The starting design is a 66-residue helical minibinder that lays its third helix across the target, a plasmid transfer protein from Enterobacteriaceae.

Target: MNPIITAHQEIVIENSVRYIELLKSEATKILDEYWETWKARNQLISQTTYANGGKFMPGRFAPVFRKVGSSQKLTIVWKDFSPRFKNKIEHHGVVVKPKLGGYSVSCFKNALDWELEMIQETENKIKPIRDLLAEYHQRKLADIKRLEKLKRLI

Starting design: MLEKYLKEIKLYDKMSAEEFDKFYDDFKKYILEEIKDEKDKQFYLNILDMGHVLNAAANYEKEKKQ

Structure prediction before any mutation:
Amino acid sequence: MNPIITAHQEIVIENSVRYIELLKSEATKILDEYWETWKARNQLISQTTYANGGKFMPGRFAPVFRKVGSSQKLTIVWKDFSPRFKNKIEHHGVVVKPKLGGYSVSCFKNALDWELEMIQETENKIKPIRDLLAEYHQRKLADIKRLEKLKRLI
Amino acid sequence: MLEKYLKEIKLYDKMSAEEFDKFYDDFKKYILEEIKDEKDKQFYLNILDMGHVLNAAANYEKEKKQ
Repeated sequence: MNPIITAHQEIVIENSVRYIELLKSEATKILDEYWETWKARNQLISQTTYANGGKFMPGRFAPVFRKVGSSQKLTIVWKDFSPRFKNKIEHHGVVVKPKLGGYSVSCFKNALDWELEMIQETENKIKPIRDLLAEYHQRKLADIKRLEKLKRLI
Repeated sequence: MLEKYLKEIKLYDKMSAEEFDKFYDDFKKYILEEIKDEKDKQFYLNILDMGHVLNAAANYEKEKKQ
């Protein structure tokens, strides 16, 4: 047993966990700002719908946190709340699939002009956070495996 | 029957996603089967779509507080 080396690995793992929590906290502020503005815009459109004979359409895209896989990797995805693609399983929104290199304008089909501007501004802020979340999750998993290996070397 | 659905959709912020899913299916079925005018159909489908996104926003706020 190498108690100094295993203690070091435990500290490195703990630092990755703390940084993931910090990144989540930063991203939460960005997501909340989008949802607040998106909700307010949709409420305004809803209030005018009867007056305009139902001609205005709602926004349909919003970002959420998601934990994926058995490792519970935390990431940030976009969901499509469009009713036209909706079935019973997907009433809670459909995950928008990124293209090679991430989310671009073409990922958000039929987004309204005002919504697309918000999406682009928000994605510019969350993409670096998403990339760091993935990086530190990968480091955490690797260091956990390394710690398990070290505990077996006696 | 239409008036019932229009009154109920105003409670979108009181429904869970699962409750809204059931309401959505019922109202959509009514719109497609009982409303004859295509412009009226599209009008009520748009109202339903708006209720859906507002329900999503209400549920996001509830999950954030928990």

Every structure here is predicted, and each binding outcome is inferred from those predictions, with nothing measured.

At one end of helix 3, binder F43 and I47 rest against target Y50. In the middle, binder M50, V53, L54 and A57 follow the target helix bearing W35, W38, K39, N42 and S46. At the far end, binder Y60 and K64 meet target D32. Helix 2 reaches the target loop around P83, H91 and H92.

## Variant 1: positions 6 and 60

Changing L to R at position 6 and Y to V at position 60 is predicted to be about neutral for affinity. R6 only grazes target Y50. Y60 hydrogen-bonds to target D32 and leans on W35, whereas V60 meets target F81 in a shifted pose. A new salt bridge from binder D25 to target K86 may offset the losses. The start remains the working design.

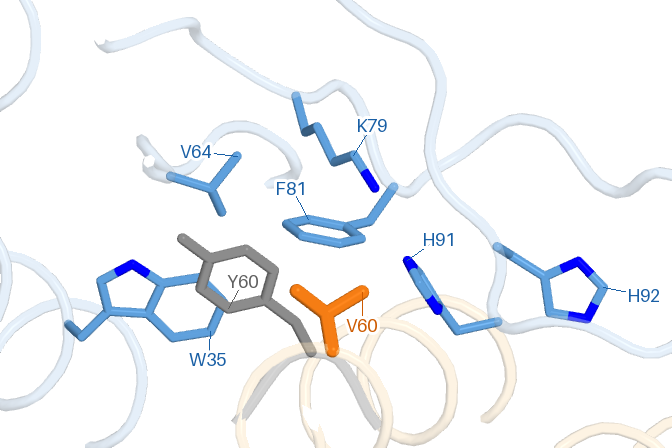
Y to V at position 60 near target W35, F81 and H92, with the old binder laid onto the new pose, the old side chain gray, the new one orange and target residues blue. In every panel, a dashed line is a polar contact in that particular model; only those that persist from model to model count as bonds in the text.

## Variant 2: position 60

With Y to A at position 60, the modelled complex binds less tightly than the working design. No reliable pose emerges, but a methyl group presumably cannot replace the tyrosine's contacts with target D32 and W35.

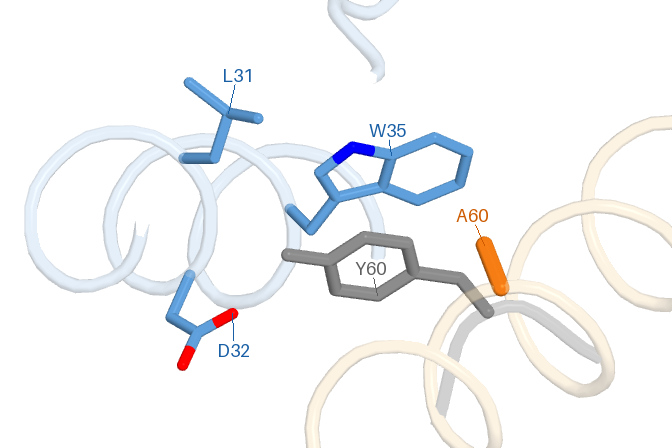
Y to A at position 60, overlaid on the earlier pose beside target L31, D32 and W35.

## Variant 3: positions 24 and 60

For Y to K at position 24 plus Y to F at position 60, the interface is predicted to bind worse. The changes remove the ring lying against target P83 and H91 and the hydroxyl suited to bonding target D32. The binder's placement is uncertain, and this pair alone cannot tell us which loss matters.

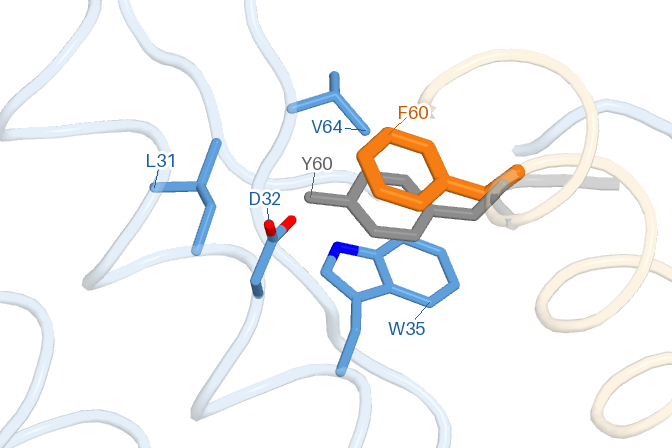
Y to F at position 60, overlaid on the earlier pose near target D32, W35 and V64.

## Variant 4: position 60

On its own, Y to F at position 60 leaves predicted affinity about the same. The hydrogen bond to target D32 goes, but the pose shifts and the ring settles among target W35, V64, K79, F81 and H92. Packing seems able to replace that bond, which points to the change at binder position 24 as the liability in variant 3. The working design keeps Y60.

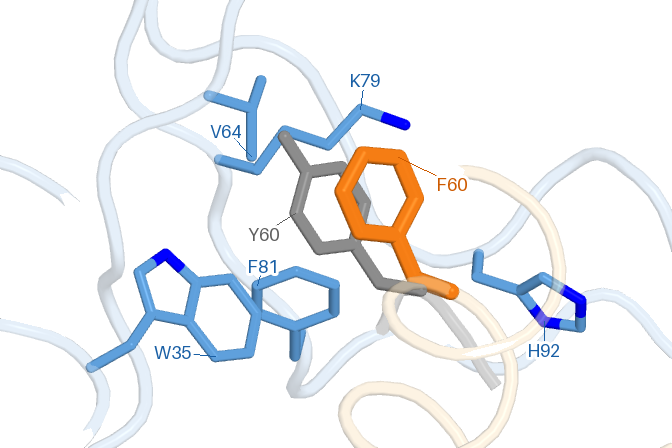
Y to F at position 60 among target W35, V64, K79, F81 and H92, with the old binder laid onto the new pose.

## Variant 5: positions 50 and 56

With M to Q at position 50 and A to V at position 56, the complex is predicted to bind far more tightly. Q50 keeps methionine's contacts with target I45, S46 and P58 and adds hydrogen bonds to target T49 and the F56 backbone. Where A56 touches only target F81, V56 also reaches W35, W38 and H92.

Both the new polar bonds and the fuller packing against aromatic rings could contribute, so neither change gets sole credit. This becomes the working design.

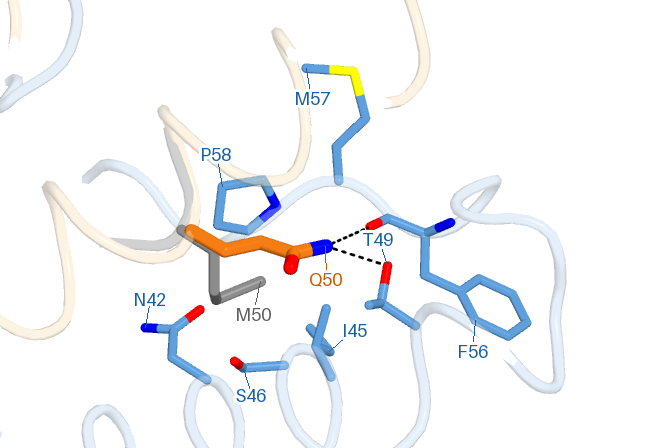
M to Q at position 50, with target I45, S46, T49, F56 and P58.

## Variant 6: positions 47 and 60

For I to S at position 47 and Y to L at position 60, the computed interface binds far worse. Serine offers little of the nonpolar surface that I47 sets against target T49 and Y50, and leucine cannot hydrogen-bond to target D32. Either might matter, though there is no dependable pose to check.

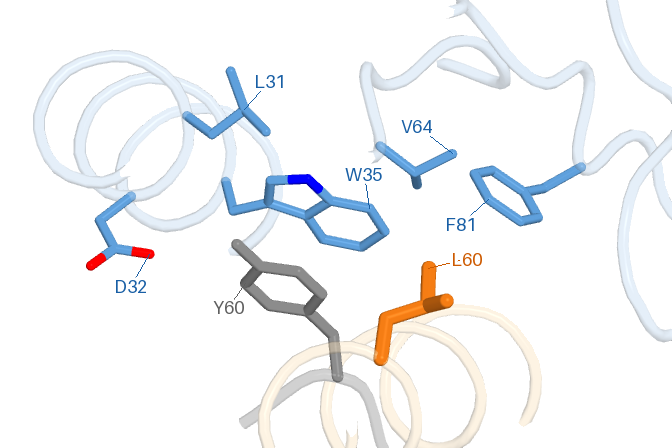
Y to L at position 60 near target D32, W35 and F81.

## Variant 7: positions 47 and 60

Changing I to Q at position 47 and Y to M at position 60 sharply reduces predicted affinity. Again the binder cannot be placed with confidence. This variant and the previous one both put a polar residue opposite target Y50, which suggests that I47 matters, but both also lose the Y60 ring.

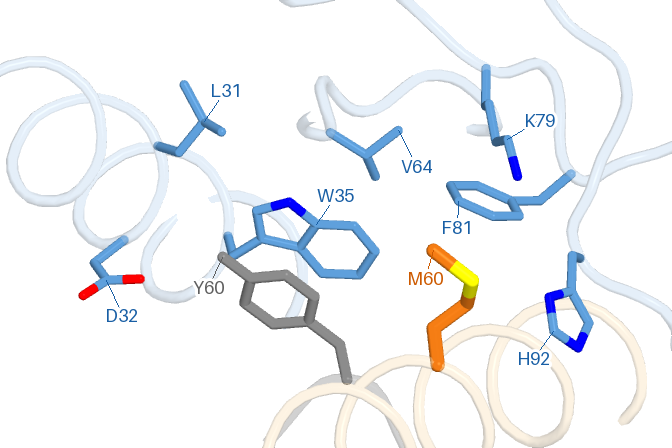
Y to M at position 60 near target D32, W35, V64 and F81.

## Variant 8: position 52

With H to F at position 52, the modelled complex binds about as tightly as the working design. H52 hydrogen-bonds to the backbone of target F81, while F52 lies against target F81, S82, P83 and H92 in a shifted pose. It looks like an even trade of a polar bond for packing, and H52 stays.

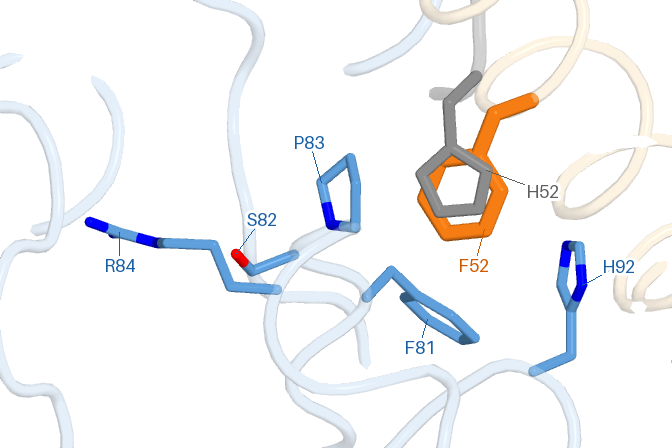
H to F at position 52 beside target F81, S82, P83 and H92.

## Variant 9: position 43

For F to M at position 43, the interface is expected to bind much as before. Methionine covers the same target residues, Y50, G53 and G54, so a ring seems unnecessary here. Binder Y60 loses its hydrogen bond to target D32 without an evident net cost. The change is not kept.

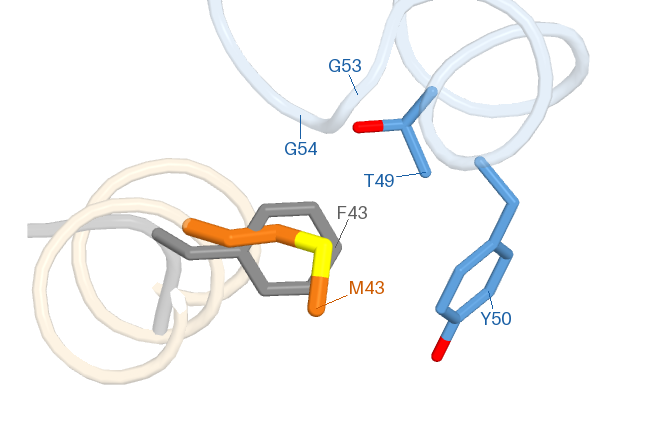
F to M at position 43, with target Y50, G53 and G54.

## Variant 10: positions 20 and 54

Changing F to L at position 20 and L to F at position 54 greatly reduces computed affinity. L54 touches target N42 and Q43, but F54 retains only Q43, and the pose moves. The ring may be too bulky against this helix. Position 20 has no consistent target contact either way, though it could affect the binder's own fold.

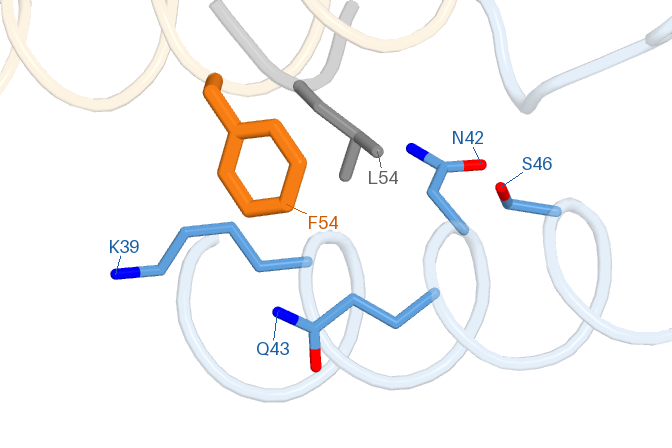
L to F at position 54 opposite target K39, N42, Q43 and S46.

## Variant 11: position 57

With A to V at position 57, the complex is predicted to bind more tightly. In the working design A57 touches only target K39, whereas V57 also reaches W35 and W38. The branched side chain probably fills spare room beside the tryptophans. Further along, binder N46 and D49 gain contact with target F56, while binder F43 leaves target G53 and G54. V57 joins Q50 and V56 in the working design.

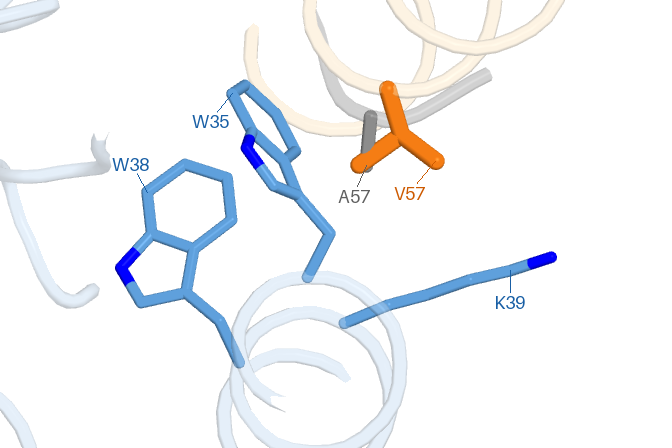
A to V at position 57, with target W35, W38 and K39.

## Variant 12: positions 21 and 43

For D to E at position 21 and F to L at position 43, the modelled interface binds about the same. D21 rests on target H91, while E21 only brushes target N87 and H92. L43 preserves the contact with target Y50. Both positions appear to have some latitude, and neither change is carried forward.

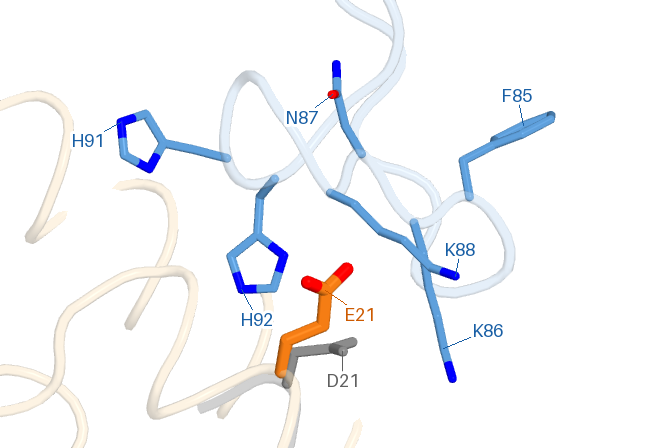
D to E at position 21 near target N87, H91 and H92.

## Variant 13: positions 21 and 56

Changing D to Q at position 21 and V to N at position 56 strongly reduces predicted affinity. Q21 leaves target H91 and skims R84 and I89 as the pose shifts. N56 hydrogen-bonds to the target F81 backbone but gives up valine's contacts with target W35 and W38. A polar amide is plausibly a poor match for those rings, although Q21 may share the blame.

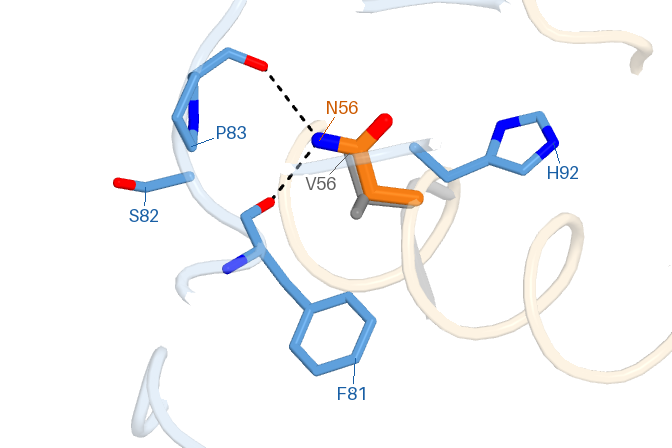
V to N at position 56 near target F81 and H92, with the old binder laid onto the new pose.

## Variant 14: positions 43 and 50

With F to K at position 43 and Q to L at position 50, the computed complex binds more tightly. K43 still lies against target Y50, presumably using its long carbon chain. Q50, which by now lacks its earlier hydrogen bonds, touches target S46 and F56. L50 keeps those contacts and adds target Q43.

Leucine may suit a site that now relies on packing, but its effect cannot be separated from the lysine's. Both enter the working design, even though the salt bridge from binder E61 to target K39 is lost.

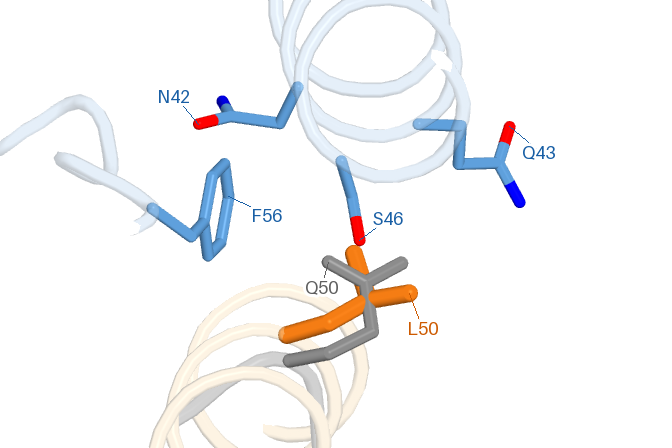
Q to L at position 50, with target Q43, S46 and F56.

## Variant 15: position 56

For V to P at position 56, the interface is predicted to bind worse. Proline keeps valine's contacts with target W35 and F81 but loses W38. It also lacks the backbone NH that a helix uses for hydrogen bonding, so it may strain helix 3.

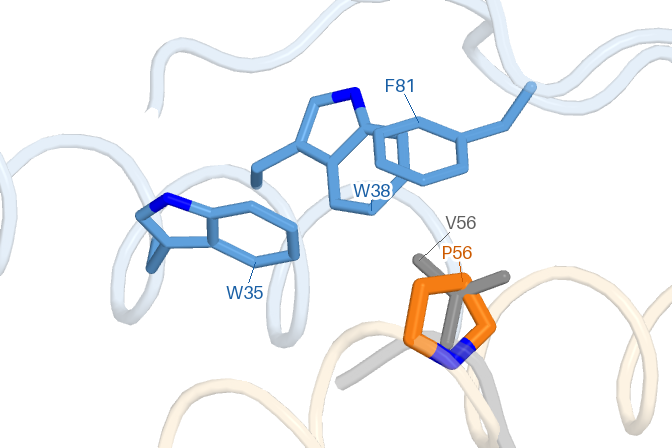
V to P at position 56, with target W35, W38 and F81.

## Variant 16: positions 18 and 50

Changing E to V at position 18 and L to D at position 50 greatly lowers expected affinity. V18 drops the contact that E18 makes with target H91. D50 hydrogen-bonds to target S46 and stays beside F56, but loses Q43. Stripping water from a carboxylate there may cost more than the bond repays, though position 18 could also contribute.

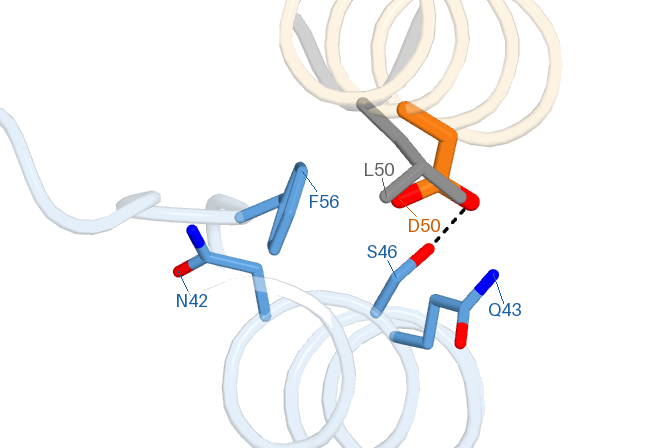
L to D at position 50 near target Q43, S46 and F56.

## Variant 17: positions 52 and 56

With H to K at position 52 and V to I at position 56, the complex is predicted to bind far less tightly. There is no trustworthy pose to explain why. Lysine might forfeit histidine's bond to the target F81 backbone, or isoleucine might overfill the space among target W35, W38 and F81.

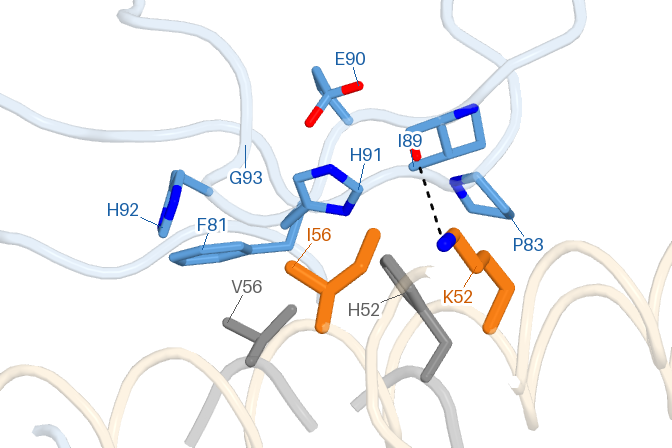
V to I at position 56 and H to K at position 52, near target F81, P83, H91 and H92.

## What the target wants

The best design overall is variant 14, which differs from the start by K43, L50, V56 and V57. It has a confidently modelled interface and is predicted to bind far better than the starting design.

Final design: MLEKYLKEIKLYDKMSAEEFDKFYDDFKKYILEEIKDEKDKQKYLNILDLGHVLNVVANYEKEKKQ

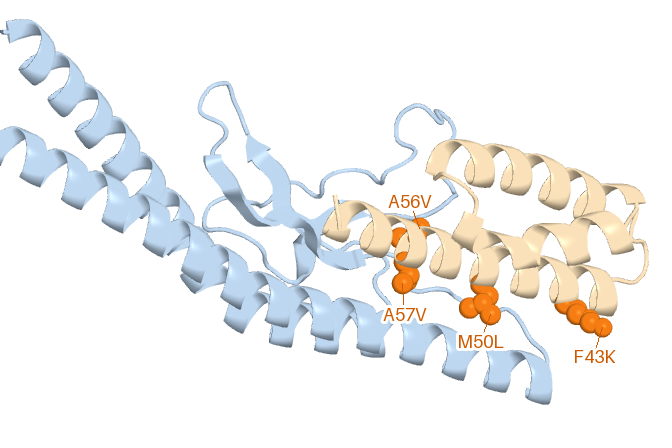
The final complex, with the target pale blue, the binder pale orange and side chains that differ from the start as orange spheres.

The predictions favor a helix that presents compact nonpolar side chains to target W35, W38 and F81. Valine at binder position 57 has the cleanest evidence, since it helps as a lone change. Valine is also favored at 56, and leucine at 50 beside target F56, although each arrives with a partner change. Binder V53 and L54 complete this face.

Around that core, the favored design keeps I47, Y24 against target P83, and hydrogen bonds from binder N46 and H52 to the target backbone, though phenylalanine is tolerated at 52. Position 60 seems to need packing more than its bond to target D32: phenylalanine holds up, as does valine alongside R6, while alanine does not. Position 43 accepts several side chains long enough to reach target Y50.

The predictions argue directly against proline at 56 and alanine at 60. On the less certain evidence of paired changes, they also disfavor lysine at 24 or 52, polar residues at 47, aspartate at 50, phenylalanine at 54, and asparagine or isoleucine at 56.